# Reshaping a minibinder against a BLUF domain protein

The target is a BLUF domain-containing protein from Pseudomonadota.

Target sequence: MRQLVYISSVRKPAEVDPAVILAQSRRNNARARVTGLLFFDGKRFLQALEGDDATVDATFARIQADGRHHALVVLSNRSIEQREFGEWAMAYQAPGEDGGDPLERIGRLTANADPAVRATFAGFAKVRRAA

Starting design: SDEKREALEIAIKVISQFSPGLSPEEKEKLIRKVQKKFEHLDLEDAIKFLLKLIDKLLDEADRQQ

Computed backbone of the complex, before any changes:
């Protein structure tokens, strides 16, 4: 089982609809048996992907080729014995609004993840909130 | 720890890759500053520092696209 964590920027923030990202990613990841978490705040992506090695490689290759992503940084890419996320989920922070606390949602969704992964998601959500 | 060393390696990589406005001397100075900072951080604080650094550098890269 493989887990990959990366940060990227959306290339054209004004052209991105989070509902479209959610619908496409949920469908694709469920079909591919990918679990994880995507944090998106209108400008930055932070994602953990879990699945078979071949599945994670194929999913990540699609992400790297996706015209919506740029400036991609891999934070970790490791073997895991079992999934740390129950399903693939999205945490979206609307710019200029607090329609729900993404830190609380991130906390729940990462509760069973490795401490470094929990710190990464909570830390990045805090960094983005202060920006 | 191994995780803190890996975080530092990522920090050096992102400075090298995502700071086109800096001269080689300015990049080296920034790298030394980050290395010195990491000496005093535990893993969780090192991760937070890395994430803030990445966000800042990507923000600069975003302005140039």
């Amino acid at each position: 089982m493989r887990q990959l964590v990366y940060i990227s920027s959306v290339r054209k923030p004004a052209e991105v609809d989070p509902a479209v990202i959610l619908a496409q990613s949920r469908r694709n990841n469920a079909r591919a048996r990918v679990t994880g978490l995507l944090f998106f705040d209108g400008k930055r992506f932070l994602q953990a992907l879990e699945g078979d090695d071949a599945t994670v490689d194929a999913t990540f290759a699609r992400i790297q080729a996706d015209g919506r992503h740029h400036a991609l940084v891999v934070l970790s890419n490791r073997s895991i014995e079992q999934r740390e996320f129950g399903e693939w989920a999205m945490a979206y922070q609307a710019p200029g609004e607090d329609g729900g606390d993404p830190l609380e949602r991130i906390g729940r969704l990462t509760a069973n993840a490795d401490p470094a992964v929990r710190a990464t998601f909570a830390g990045f959500a805090k960094v983005r909130r202060a920006a | 720890s191994d995780e803190k060393r890996e975080a530092l390696e990522i920090a050096i990589k992102v400075i090298s890759q995502f700071s086109p406005g800096l001269s080689p001397e300015e990049k080296e100075k920034l790298i030394r500053k980050v290395q010195k900072k990491f000496e005093h951080l535990d893993l969780e604080d090192a991760i937070k520092f890395l994430l803030k650094l990445i966000d800042k550098l990507l923000d600069e890269a975003d302005r140039q696209q």

The starting design is a 65-residue minibinder. Its first helix rests against the target strand carrying Val73 and Leu75. Its third helix runs along the target helix from Ala116 to Arg128, then passes the target's Lys43 and Arg44, leaving the binder's tail near His70.

All structures and outcomes here are computer predictions, and real binding may differ. Each mutant is built on the working design, the best so far, and compared with it.

## The strand face and the charged patch

The first mutant combines F18Q and I54V. The binder's Phe18 lies against the target's Ala71 and Val73, and its Ile54 against the target's Ile7. The pair may render the binder less potent than the working design, by prediction. Gln18 keeps only Val73, while Val54 touches Ile7 and Val73. Losing the ring could outweigh the new packing, though either change may be responsible.

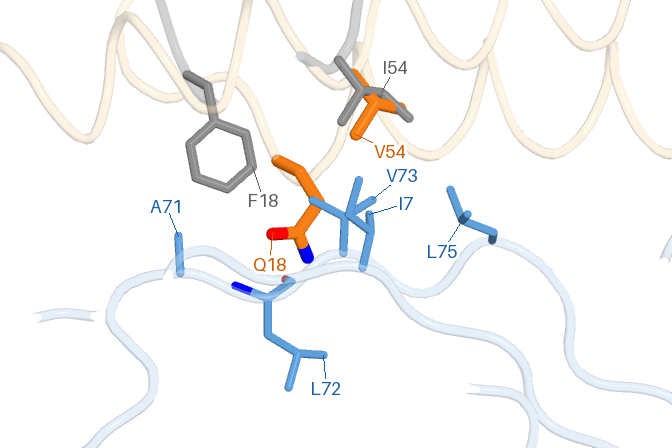
I54V and F18Q near target Ile7, Ala71 and Val73, with old side chains in gray, new ones in orange and target residues in blue. These views use one predicted model apiece and draw its polar contacts as dashes; the text goes by what most predictions agree on, which may be fewer bonds.

Next come D55A and L58Y. The binder's Asp55 forms salt bridges with the target's Arg44 and Arg128, makes a backbone hydrogen bond with Arg44 and touches Val127. Leu58 also leans on Arg44. These changes make the modelled binder far less sticky, with no reliable placement on the target. Alanine cannot pair with arginine, and tyrosine may crowd the site.

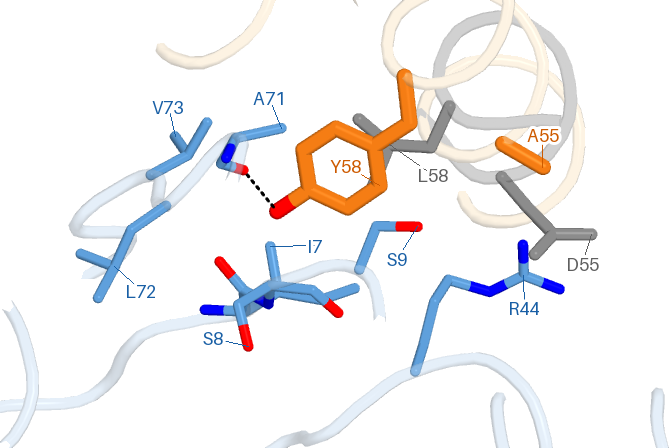
L58Y and D55A beside target Ile7, Ser9 and Arg44.

V14I and D59E each lengthen a binder side chain by one carbon. Val14 sits on the target's Val73, and Asp59 pairs with its Lys43. For this variant, predicted affinity falls sharply, and the binding arrangement becomes uncertain. Both changes preserve chemical character, so size may matter at one of these positions.

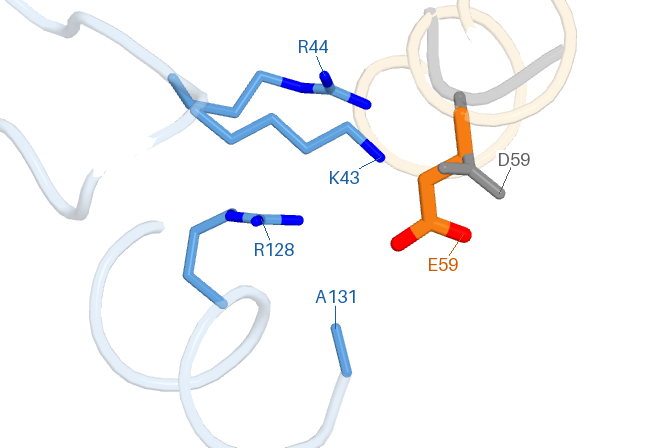
D59E, overlaid on the earlier design's pose, near target Lys43, Arg44 and Arg128.

D55S alters only the binder aspartate that links the target's Arg44 and Arg128. The prediction: a much worse binder. Ser55 still hydrogen-bonds to Arg44, but the salt bridges and the Val127 contact disappear. A short, neutral side chain apparently cannot replace a negative charge between these arginines.

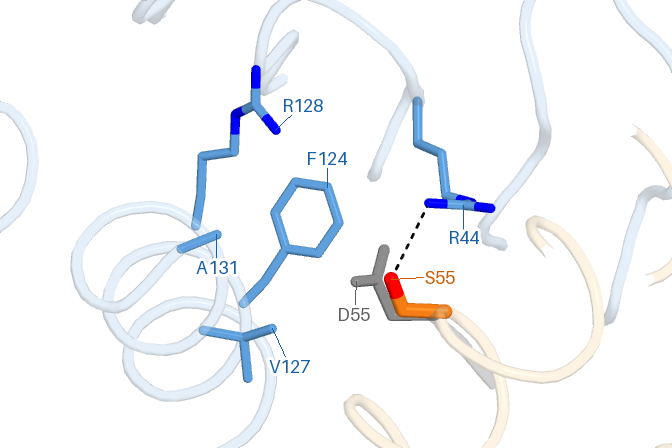
D55S among target Arg44, Val127 and Arg128.

## Along the target's strand and helix

F18I replaces the binder's ring over target Ala71 and Val73, while K48A shortens a lysine that just grazes target Val127. With these changes, the binder is expected to bind far less tightly. Ile18 only skims Val73, Ala48 remains marginal, and the binder's Asp62 loses its hydrogen bond to the target's His70. Poorer coverage of the strand is a plausible cause, although the alanine may contribute.

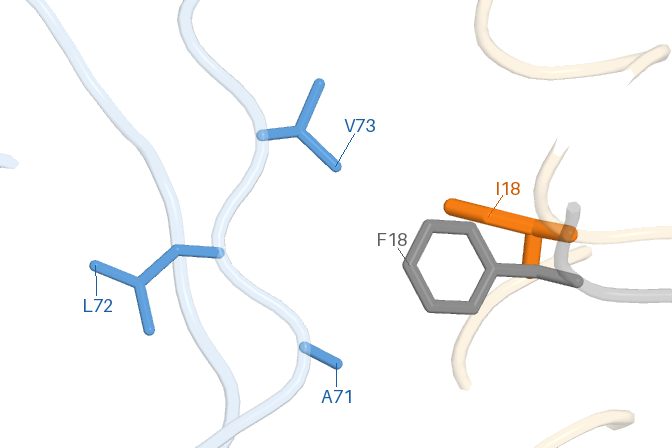
F18I beside target Ala71, Leu72 and Val73.

E44K reverses the charge of the binder's Glu44, which brushes target Ala119. It comes with L51N, at a leucine nestled against the target's Thr120, Gly123 and Phe124. Judged against the working design, the pair confers greatly diminished predicted binding, and no dependable pose emerges. Burying a polar amide on this largely nonpolar surface is probably costly, but the charge reversal is not tested separately.

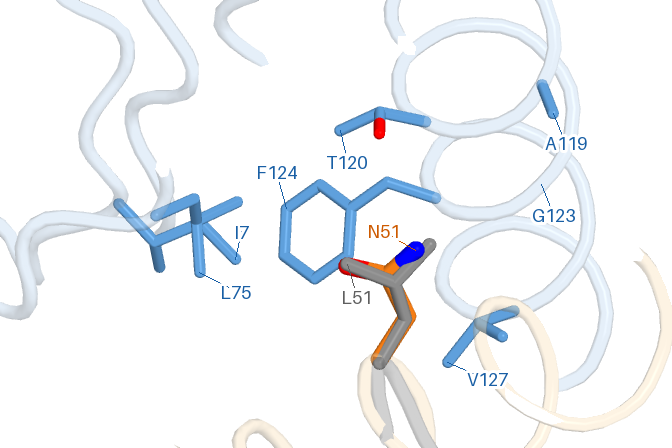
L51N, overlaid on the earlier design's pose, facing target Thr120, Gly123 and Phe124.

Another mutant joins K48P, at the binder's light contact with target Val127, to D59N, at its salt bridge with target Lys43. The prediction is that they may leave the binder far less potent. Pro48 hardly reaches Val127, and Asn59 offers hydrogen bonds to Lys43 and Arg44 but no charge. Proline also tends to disrupt helices, so both changes carry a likely cost.

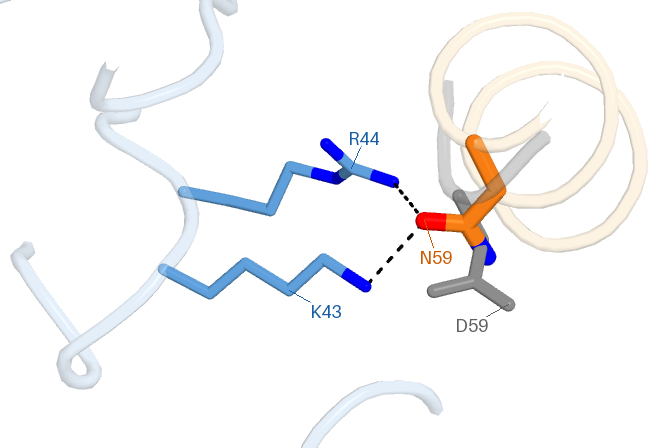
D59N next to target Lys43 and Arg44.

I10Y and I47L alter the binder's Ile10, which rests on target Leu75, and Ile47, which covers target Ala116 and Ala119. Together they render the binder much less sticky in the model, which cannot place it with confidence. Tyrosine may be too bulky beside Leu75, or leucine's different branching may fit the helix poorly.

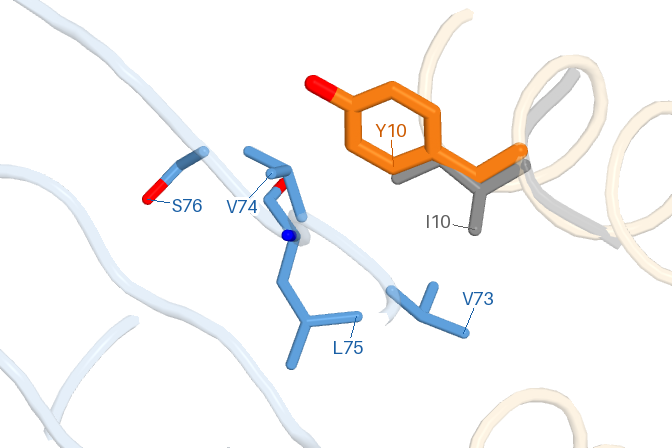
I10Y, overlaid on the earlier design's pose, near target Val73, Val74 and Leu75.

F18M, on its own, puts a flexible chain in place of the binder's ring on target Ala71 and Val73. Computed affinity falls relative to the working design. Met18 misses Ala71 and scarcely meets Val73, and binder Asp62 again loses its hydrogen bond to target His70. Glutamine, isoleucine and methionine all give up Ala71, suggesting that this spot needs the breadth of a ring.

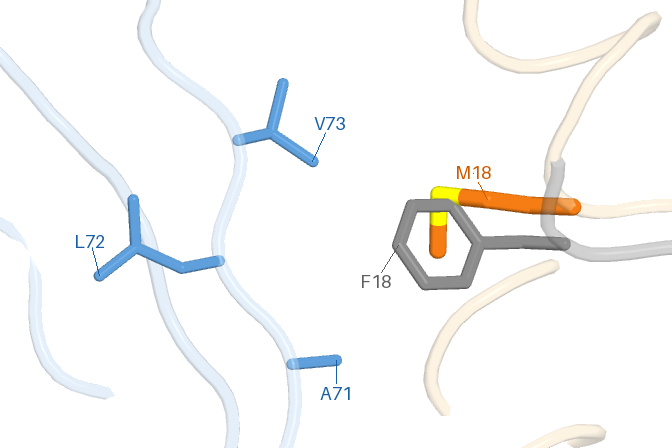
F18M beside target Ala71, Leu72 and Val73.

I10V trims one carbon from the binder's isoleucine on target Leu75. The predicted result is a better binder, and it becomes the working design. Val10 keeps the Leu75 contact, and the binder's Glu3 now touches the target's Ala116. The smaller side chain may let the first helix settle more comfortably. However, that Glu3 contact also appears in the weaker Phe18 mutants, so the contacts alone do not explain the gain.

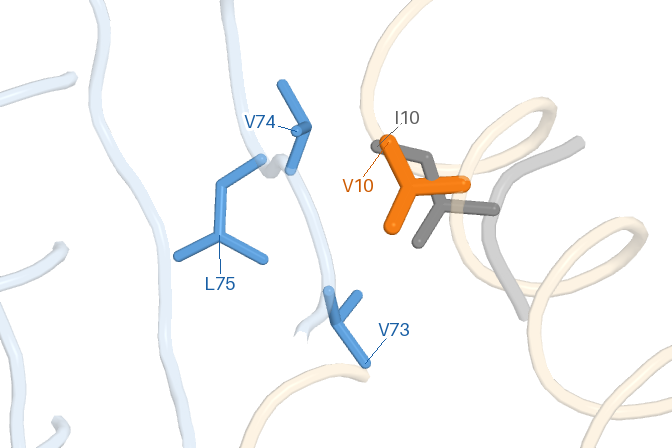
I10V against target Val73, Val74 and Leu75.

## The interface rim and the third helix

E3V changes the binder glutamate that touches target Ala116 and lies near the like-charged Asp114. D59Q changes the binder aspartate that now pairs with both Lys43 and Arg44 on the target. With both, the binder is expected to bind much less tightly, and its position is no longer well defined. Any relief from repulsion near Asp114 may be outweighed by removing the charge at position 59.

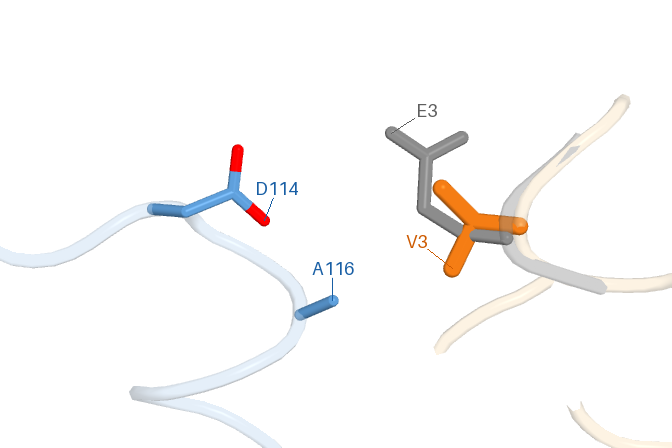
E3V, overlaid on the earlier design's pose, near target Asp114 and Ala116.

F18M returns, this time with I47Q. The binder's Phe18 covers target Ala71 and Val73, while Ile47 now spans Ala116, Ala119 and Thr120. Against the working design, the combination confers markedly diminished binding in the prediction. Met18 holds only Val73, and Gln47 makes just glancing contact with the target helix. Since F18M alone brought a smaller predicted loss in the earlier background, the polar glutamine probably adds to the damage.

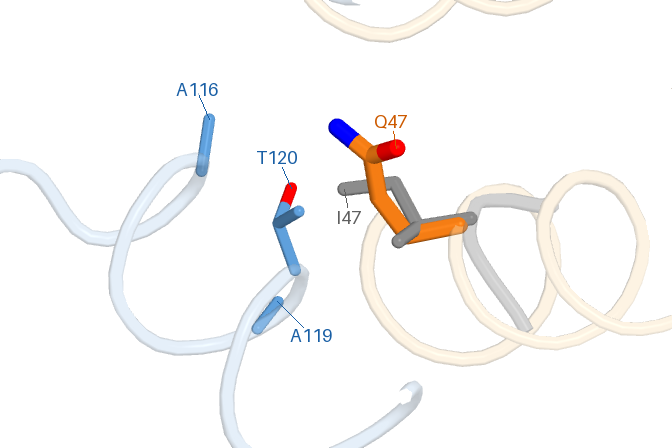
I47Q facing target Ala116, Ala119 and Thr120.

E6R and Q65I lie near opposite ends of the binder. Glu6 has no consistent target partner, and Gln65 currently hydrogen-bonds to the target's Arg11. These changes may render the binder more potent, as modelled, and both join Val10 in the working design. Arg6 grazes the target's Leu75 and Ser76, Ile65 lies against Arg11 and His70, and binder Asp62 gains a hydrogen bond to target Ser9. Nonpolar packing may steady the tail better than an exposed hydrogen bond, though the credit cannot be divided between the changes.

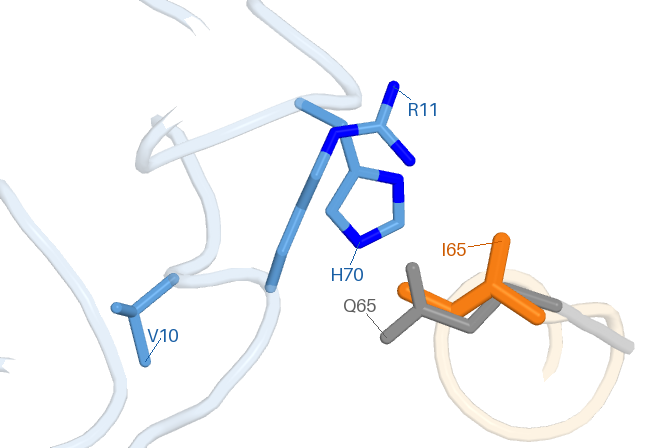
Q65I beside target Val10, Arg11 and His70.

D55Y and D59Y put rings in place of the binder aspartates that engage the target's Lys43, Arg44 and Arg128. They leave the binder far less sticky by prediction. Tyr55 contacts target Ile7, Arg44 and Val127, and Tyr59 rests on Arg44, but their salt bridges are gone. The binder's Phe18, Leu51 and Leu58 also lose packing. Bulk seems a poor substitute for charge here.

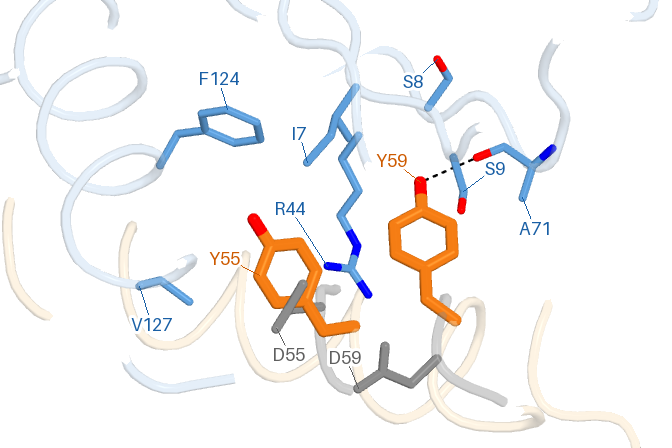
D55Y and D59Y near target Ile7, Arg44 and Val127.

Q17R and K48Y change the binder's Gln17, which has no lasting target contact, and Lys48, which just reaches target Val127. For this variant, predicted affinity rises, and both changes enter the working design. Arg17 hydrogen-bonds to the backbone of target Leu72, while Tyr48 spreads across Gly123, Lys126 and Val127. Glycine leaves room for a ring, which can cover surface that alanine and proline could not. Either new interaction, or both, may account for the gain.

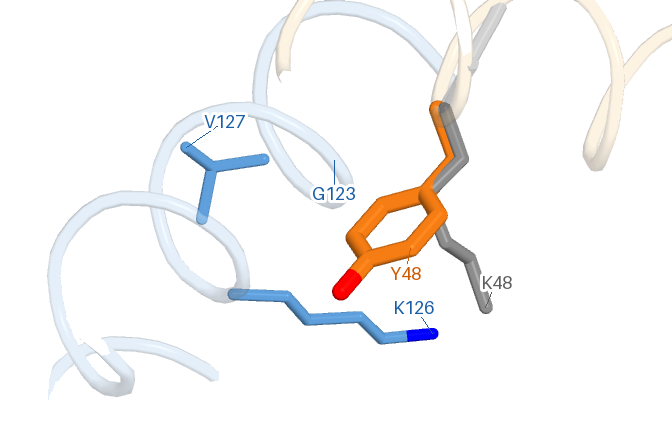
K48Y alongside target Gly123, Lys126 and Val127.

I47Y replaces the binder isoleucine on target Ala116, Ala119 and Thr120. D62Y replaces the binder aspartate that hydrogen-bonds to target Ser9 and His70 and forms a salt bridge with Arg44. The forecast: a far worse binder. Tyr47 keeps the same partners, but Tyr62 merely leans on His70, and binder Ile65 slips off target Arg11. Loss of the polar network is the likelier cause, though Tyr47 may also fit badly.

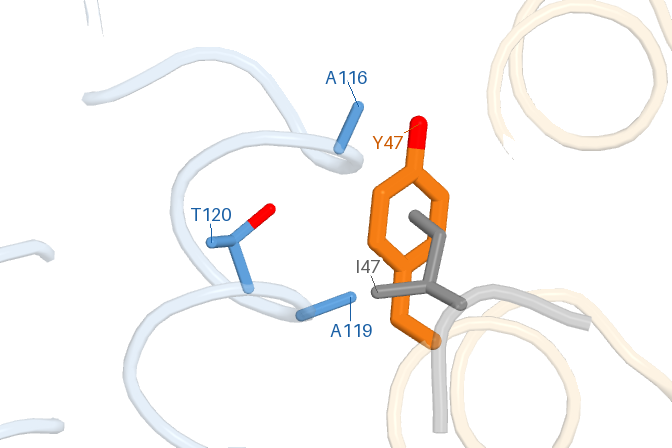
I47Y facing target Ala116, Ala119 and Thr120.

## What the target asks of a binder

The best design overall carries E6R, I10V, Q17R, K48Y and Q65I. It is predicted to bind far better than the starting design, with a confidently modelled interface.

Final design: SDEKRRALEVAIKVISRFSPGLSPEEKEKLIRKVQKKFEHLDLEDAIYFLLKLIDKLLDEADRQI

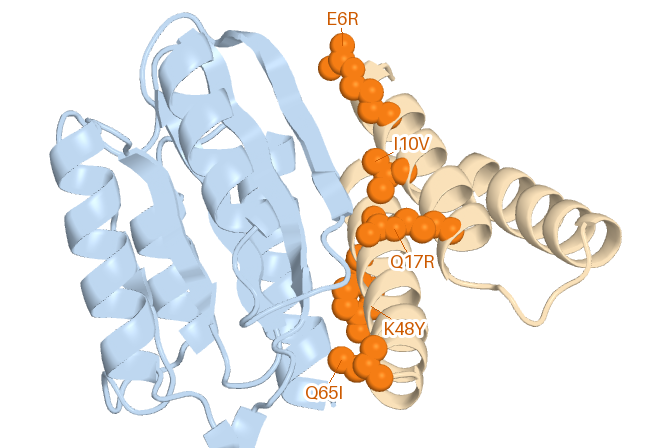
The whole final complex, with the target in pale blue, the binder in pale orange and side chains that differ from the start as orange spheres.

The predictions favor acidic binder residues facing the target's Lys43, Arg44 and Arg128. The evidence is clearest for Asp55, where serine alone brings a large predicted loss. Asp59 and Asp62 also appear worth keeping, although they are only ever changed alongside other positions.

On the target's strands, the predictions favor a compact valine at binder position 10 and the Phe18 ring over Ala71 and Val73, with Val14 and Ile54 retained. Against the target helix, they favor the aliphatic Ile47 and Leu51.

The rim appears to offer room for additions: a ring at binder position 48, a long hydrogen-bond donor at 17 and a nonpolar side chain at 65, accompanied by Arg6. These arrive in pairs, so their individual value is uncertain. The predictions argue against neutralizing the aspartates, giving up the ring at 18, placing polar groups in the nonpolar contacts or putting proline within the third helix.